Fitting a nanobody to an XRE family transcriptional regulator

This site on an XRE family transcriptional regulator poses a problem of mixed chemistry. Nonpolar side chains lie among lysines and acidic residues, across both helices and loops, and a binder must settle on that surface while competing with water for its polar groups. All structures and outcomes here are computed by a model that judges predicted interfaces, and none is measured.

Target sequence: MSDEKKFDFKKHWLGLSPDEREAFADEAGTTSHYIQTHLTGRRKMPGKRLMDGLFKACRSREWTKSKPELVLFFYDR

Starting nanobody: EVQLVESGGGLVQAGGSLRLSCAASGFSFDVLGEGWYRQAPGKQRVVVASIADDGDTLYANSVKGRFTISRDNAKNTVYLQMNSLKPEDTAVYYCARMEVYRNITIASWGQGTQVTVSS

Modelled complex:
């Protein structure tokens, strides 16, 4: 991963409008407040259910094609 | 707590192959995935391959097409098949398990296995 652009969930999230953030959060099964407060700064680690929801929402917006990319955002800072 | 034990390292000629194994035992929390990392002398540990709990994979560009990560859930073991090895692949290889407990990441690491590729 050192040779290529790292997936940055926070960058993608901050690029969304308020309405788009609500739509993302609804699809992921959480709230925009929870994402903004706890996930963009990696203060909390999503469990399996939420990680699956986040991945679904990311994939539908073409932010990432692979679940490991999303998992590594939270795991490998 | 999970314990991870790597095996399969060694000395190999450039162009050769090795298969690393990472056997897991003990108590696990929610597992989100596993990965293989490597650390060359004087360098930072970097991920070379990762596999998520659903089986999806990711590879560093430097190993794409040459390395394959796989998981055998029945044996609780993760593998790294390394083909077409190059001297620049020389490193200590570590497996890691990515777990979560009460919204906190838990990283578990093996002790590492040396891979040395001679030119």

Numbering runs sequentially along each chain, without an antibody scheme. At the start, the binder's CDR1 loop rests on target Lys48, CDR2 meets Lys67, Pro68 and Glu69, and CDR3 reaches Lys44, Met45, Leu72 and Tyr75. Each round alters the best design so far, called the incumbent, and is compared with it.

Round 1: what does G33L do in CDR1?

Prediction: It ranks better and becomes the incumbent. Glycine makes no consistent contact, whereas leucine lies against target Pro68, Val71 and Leu72. Covering this nonpolar helical patch probably explains the gain. Elsewhere, binder Asp53 gains a salt bridge to target Lys48, while binder Tyr37 loses its hydrogen bond to target Asp76.

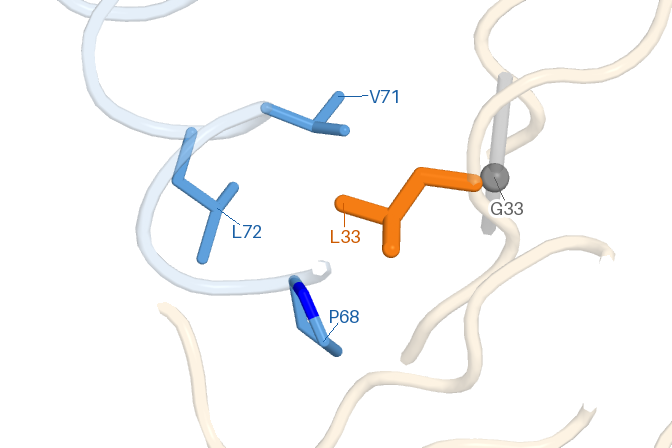
G33L is shown with the old residue in gray, the new in orange, and target Pro68, Val71 and Leu72 in blue. These views use one predicted model apiece and draw its polar contacts as dashes; a bond that most other predictions lack is treated as absent in the text.

Round 2: how does M98F/N103G/T105P fare in CDR3?

Prediction: The trio ranks better and is carried forward. Binder Pro105 adds target Met45 to threonine's contact with Tyr75, Phe98 keeps Tyr75 but gives up Leu72, and Gly103 preserves the backbone pairing with Met45. The backbone of binder Glu99 gains a hydrogen bond to Tyr75, and the Lys48 salt bridge disappears. No single replacement can take the credit.

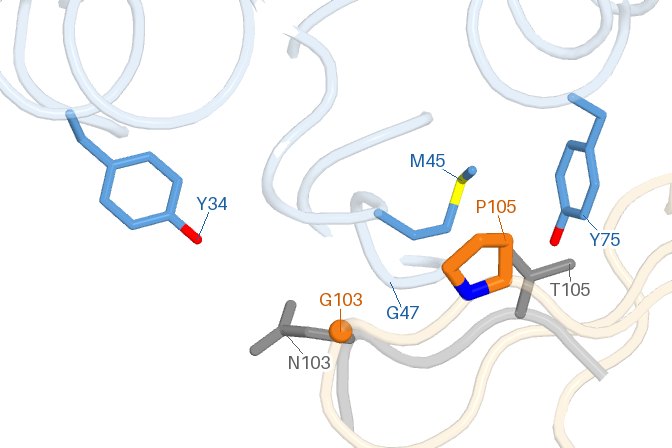
N103G/T105P is shown with target Tyr34, Met45, Gly47 and Tyr75.

Round 3: what follows from D56G in CDR2?

Prediction: The ranking hardly moves, and Asp56 stays. Aspartate hydrogen-bonds to the backbone of target Lys67 and leans on Pro68, while glycine only grazes Pro68. New contacts, from binder Leu32 to target Val71 and binder Asp54 to Lys67, may compensate.

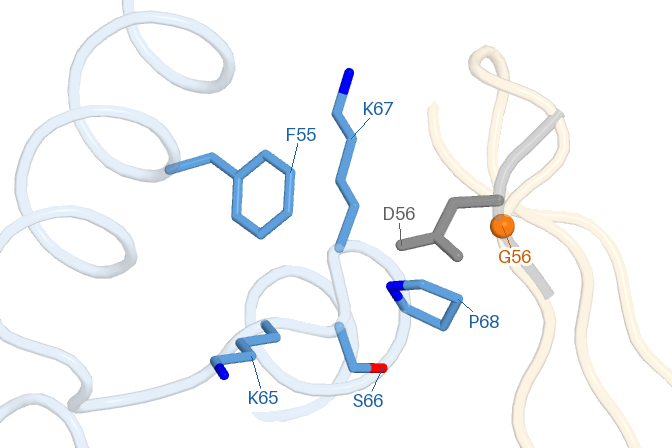
D56G appears beside target Lys65, Ser66, Lys67 and Pro68.

Round 4: what about D54Y in the same loop?

Prediction: This variant ranks worse and is set aside. Both side chains merely brush target Lys67, so the contacts do not explain the result. Losing a negative charge near that lysine is one possible cause.

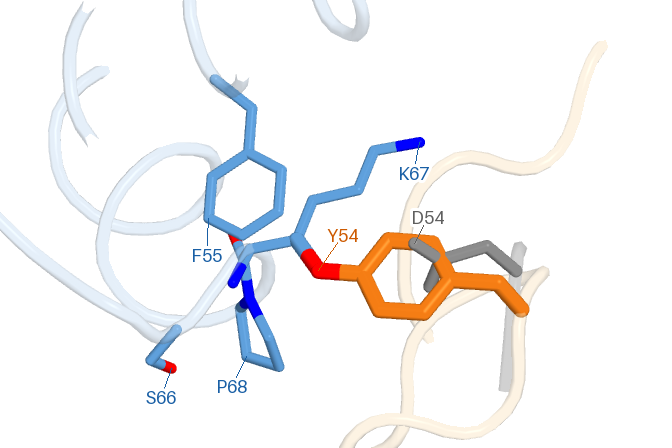
D54Y is drawn with target Phe55, Ser66, Lys67 and Pro68.

Round 5: what happens when F98M returns methionine to CDR3?

Prediction: It ranks about level with the incumbent, which keeps Phe98. Either residue rests on target Tyr75, suggesting that the gain in round 2 owes little to the aromatic ring.

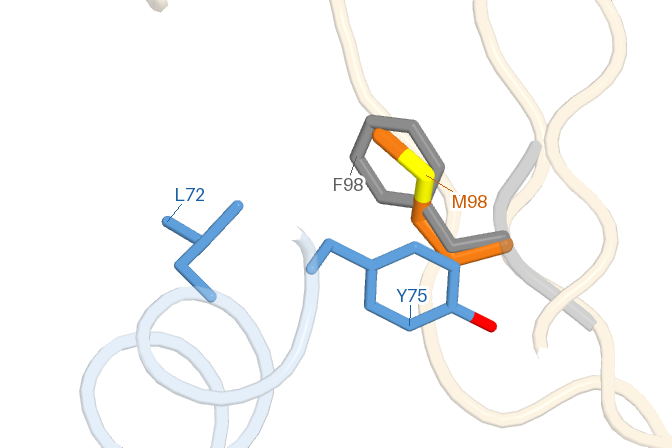
F98M is shown with target Leu72 and Tyr75.

Round 6: how does CDR2 respond to T57Y?

Prediction: The rank is essentially unchanged, and Thr57 remains. Threonine skims target Pro68, and tyrosine skims both Ser66 and Pro68. The larger side chain apparently finds little to cover at this edge.

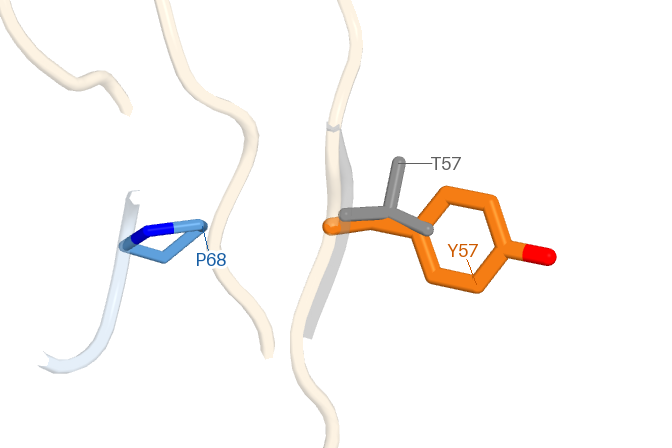
T57Y appears near target Pro68.

Round 7: what does D30Y do in CDR1?

Prediction: It ranks about the same and is not adopted. Tyrosine lies against target Lys48 as aspartate does, while binder Leu32 loses its contact with that lysine. A negative charge seems unnecessary here.

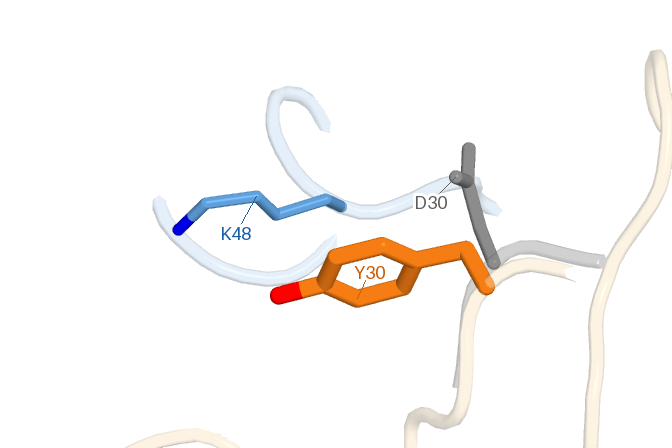
D30Y is drawn beside target Lys48.

Round 8: how does L33K fare in CDR1?

Prediction: It ranks far worse, so Leu33 stays. Leucine covers target Pro68, Val71 and Leu72, but with lysine the binder cannot be placed reliably, leaving no new contacts to interpret. The likely difficulty is the cost of stripping water from a charge on a nonpolar patch.

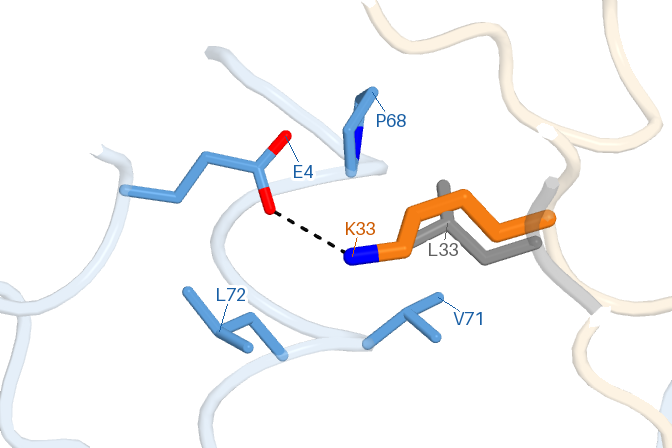
L33K is shown with target Glu4, Pro68, Val71 and Leu72.

Round 9: what comes of F98I in CDR3?

Prediction: The two designs rank alike, and the incumbent stands. Isoleucine retains the contact with target Tyr75. Binder Glu99 loses its hydrogen bond to that tyrosine, while binder Leu32 gains target Val71. Position 98 appears to accept several nonpolar shapes.

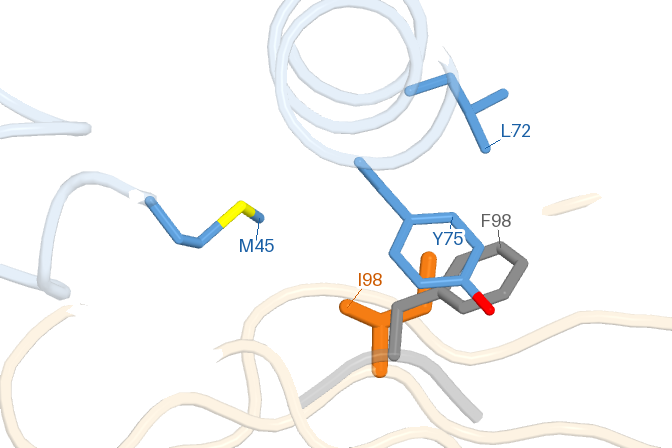
F98I appears with target Met45, Leu72 and Tyr75.

Round 10: what is the effect of P105G in CDR3?

Prediction: The variant ranks better and takes over as incumbent. Proline sits against target Met45 and Tyr75, which glycine scarcely reaches, so local packing does not explain the gain. Binder Tyr37, however, recovers its hydrogen bond to target Asp76. A more flexible loop may let the binder settle more favorably.

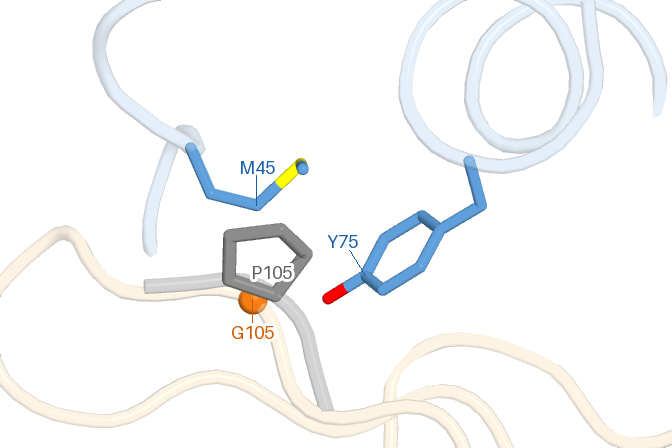
P105G is drawn with target Met45 and Tyr75.

Round 11: how does the isomer swap L33I compare in CDR1?

Prediction: Isoleucine ranks worse, and leucine is retained. Both contact target Pro68, Val71 and Leu72, but binder Tyr37 now loses its hydrogen bond and packing with target Asp76. Isoleucine branches closer to the backbone, which may shift how the binder sits.

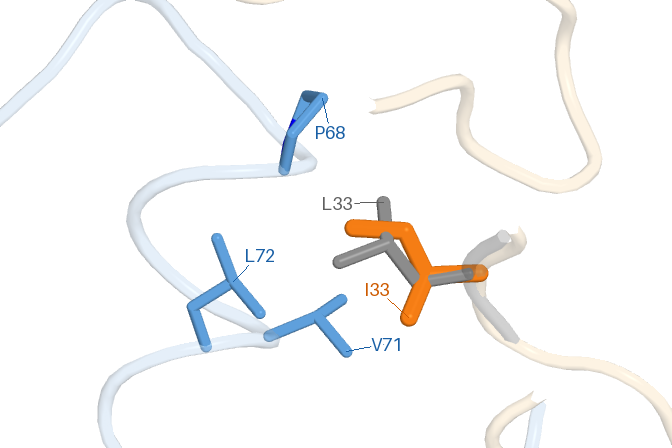
L33I is shown against target Pro68, Val71 and Leu72.

Round 12: what does T57I/V100F/G103V do across CDR2 and CDR3?

Prediction: Together they rank about the same, and none is kept. Binder Phe100 adds target Pro46 and Tyr75 to valine's contacts with Met45 and Gly47. Val103 adds target Lys44 and keeps the backbone pairing with Met45, while Ile57 still only grazes Pro68. Possibly offsetting these additions, binder Phe98 loses target Leu72 and binder Glu99 loses its bond to Tyr75.

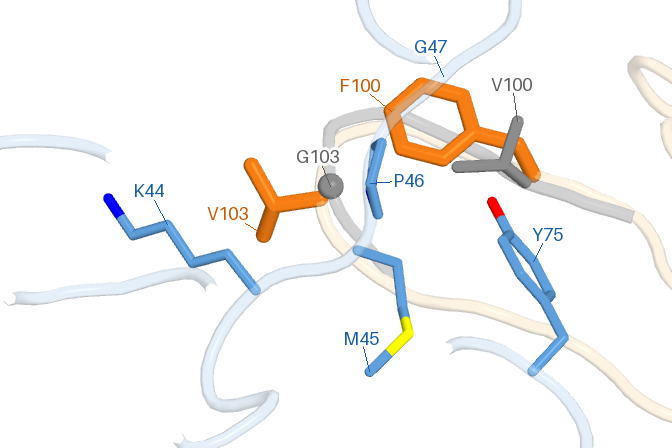
V100F/G103V appears with target Lys44, Met45, Pro46, Gly47 and Tyr75.

Round 13: where does L33Y in CDR1 rank?

Prediction: It comes out roughly even, leaving Leu33 in place. Tyrosine covers the same target trio of Pro68, Val71 and Leu72. Binder Ser50 gains packing against Pro68, and binder Phe98 loses Leu72. The patch seems to have room for a ring.

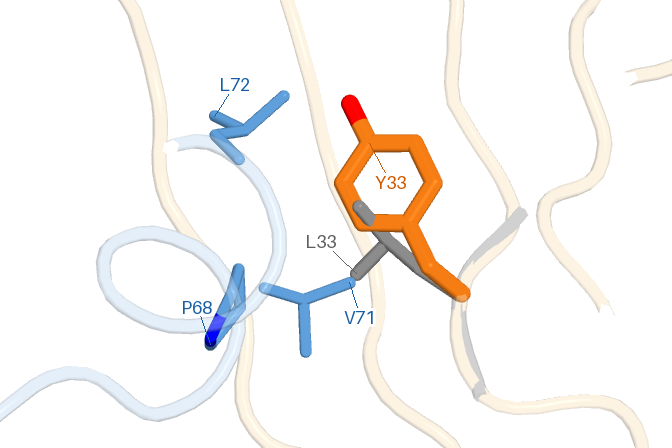
L33Y is drawn against target Pro68, Val71 and Leu72.

Round 14: what does D56S change in CDR2?

Prediction: The ranking holds steady, and the incumbent is unchanged. Serine gives up aspartate's hydrogen bond to the target Lys67 backbone and only brushes Lys67 and Pro68. As in round 3, that bond looks dispensable.

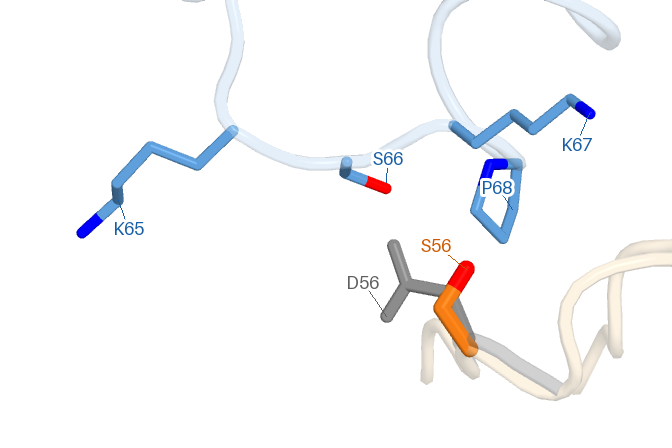
D56S is shown beside target Lys65, Ser66, Lys67 and Pro68.

Round 15: how does L58F/F98Y/V100I fare across CDR2 and CDR3?

Prediction: The combination ranks far worse and is dropped. Each position keeps its target partners: Pro68 and Glu69 for 58, Leu72 and Tyr75 for 98, and Met45 and Gly47 for 100. Binder Tyr37 loses its hydrogen bond to target Asp76. Extra bulk or a poorly placed hydroxyl could be responsible, but the replacements cannot be judged separately.

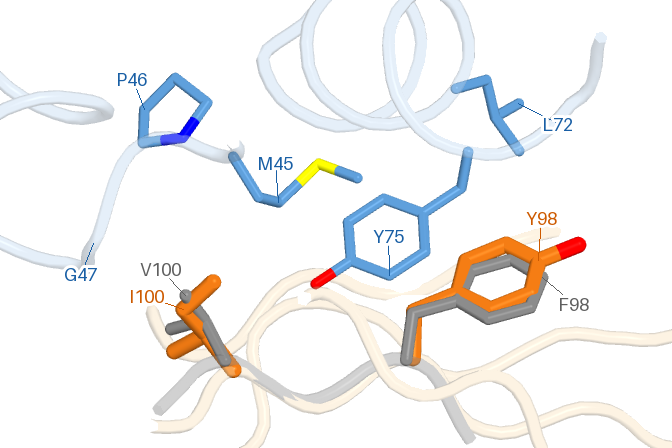
F98Y/V100I appears with target Met45, Pro46, Gly47, Leu72 and Tyr75.

Round 16: what follows from S50R in CDR2?

Prediction: Arginine ranks far worse, so Ser50 remains. Serine lightly touches target Pro68 and Leu72. Arginine presses on Leu72, and binder Tyr37 parts from target Asp76. A long, charged side chain probably suits this nonpolar spot poorly.

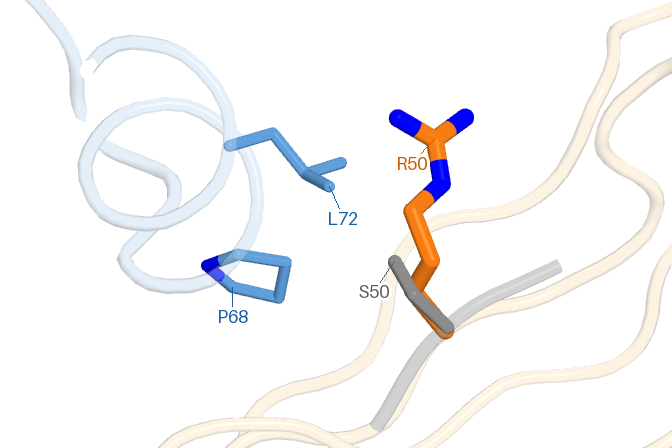
S50R is drawn with target Pro68 and Leu72.

Round 17: what does V31T do in CDR1?

Prediction: It ranks much the same, and Val31 stays. Both residues make only glancing contact with target Lys48, so exchanging a methyl for a hydroxyl probably changes little at the interface.

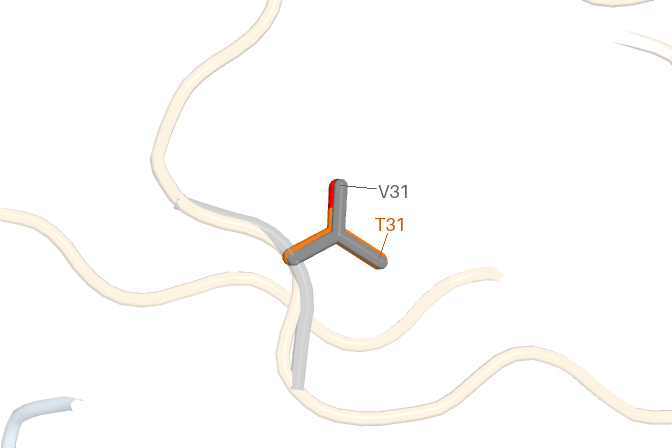
V31T is shown with no target residue close enough to draw.

The best design overall is the incumbent from round 10, carrying G33L/M98F/N103G/T105G relative to the start. It ranks far better than the starting nanobody, and its interface is predicted with confidence.

Final nanobody: EVQLVESGGGLVQAGGSLRLSCAASGFSFDVLLEGWYRQAPGKQRVVVASIADDGDTLYANSVKGRFTISRDNAKNTVYLQMNSLKPEDTAVYYCARFEVYRGIGIASWGQGTQVTVSS

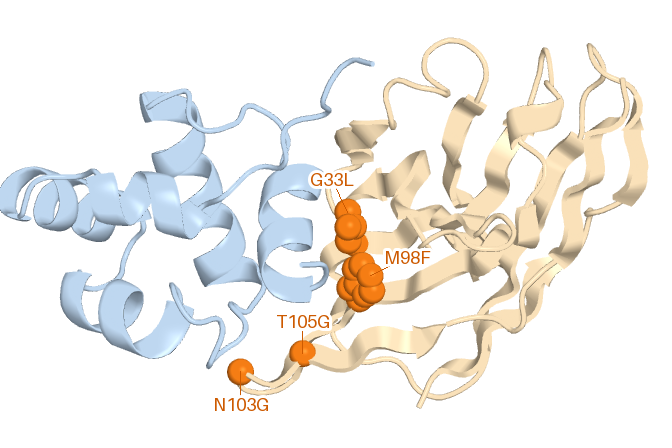
The whole final complex shows the target in pale blue, the binder in pale orange, and side chains that differ from the start as orange spheres.

What, then, does this target want from a binder? The predictions favor covering target Pro68, Val71 and Leu72 with a largely nonpolar side chain at binder position 33. Leucine and tyrosine serve about equally, glycine and isoleucine less well. Position 98 meets target Tyr75 and accepts phenylalanine, methionine or isoleucine, at least alongside Pro105. Binder Val100 and the backbone of Gly103 engage the target loop around Met45, and glycine is favored over proline at 105.

Around this center, binder Ala52 and Leu58 rest on target Pro68, and binder Asp53 pairs with target Lys67, though none is varied alone. The hydrogen bond from framework Tyr37 to target Asp76 looks worth preserving, since several worse variants lose it, although round 1 improves despite its loss. Binder positions 30, 31, 56 and 57 tolerate the replacements tried.

The predictions disfavor lysine at binder position 33, arginine at 50, tyrosine at 54 and the combination L58F/F98Y/V100I. They appear to reward a well-fitted nonpolar center more than added bulk or extra contacts around it.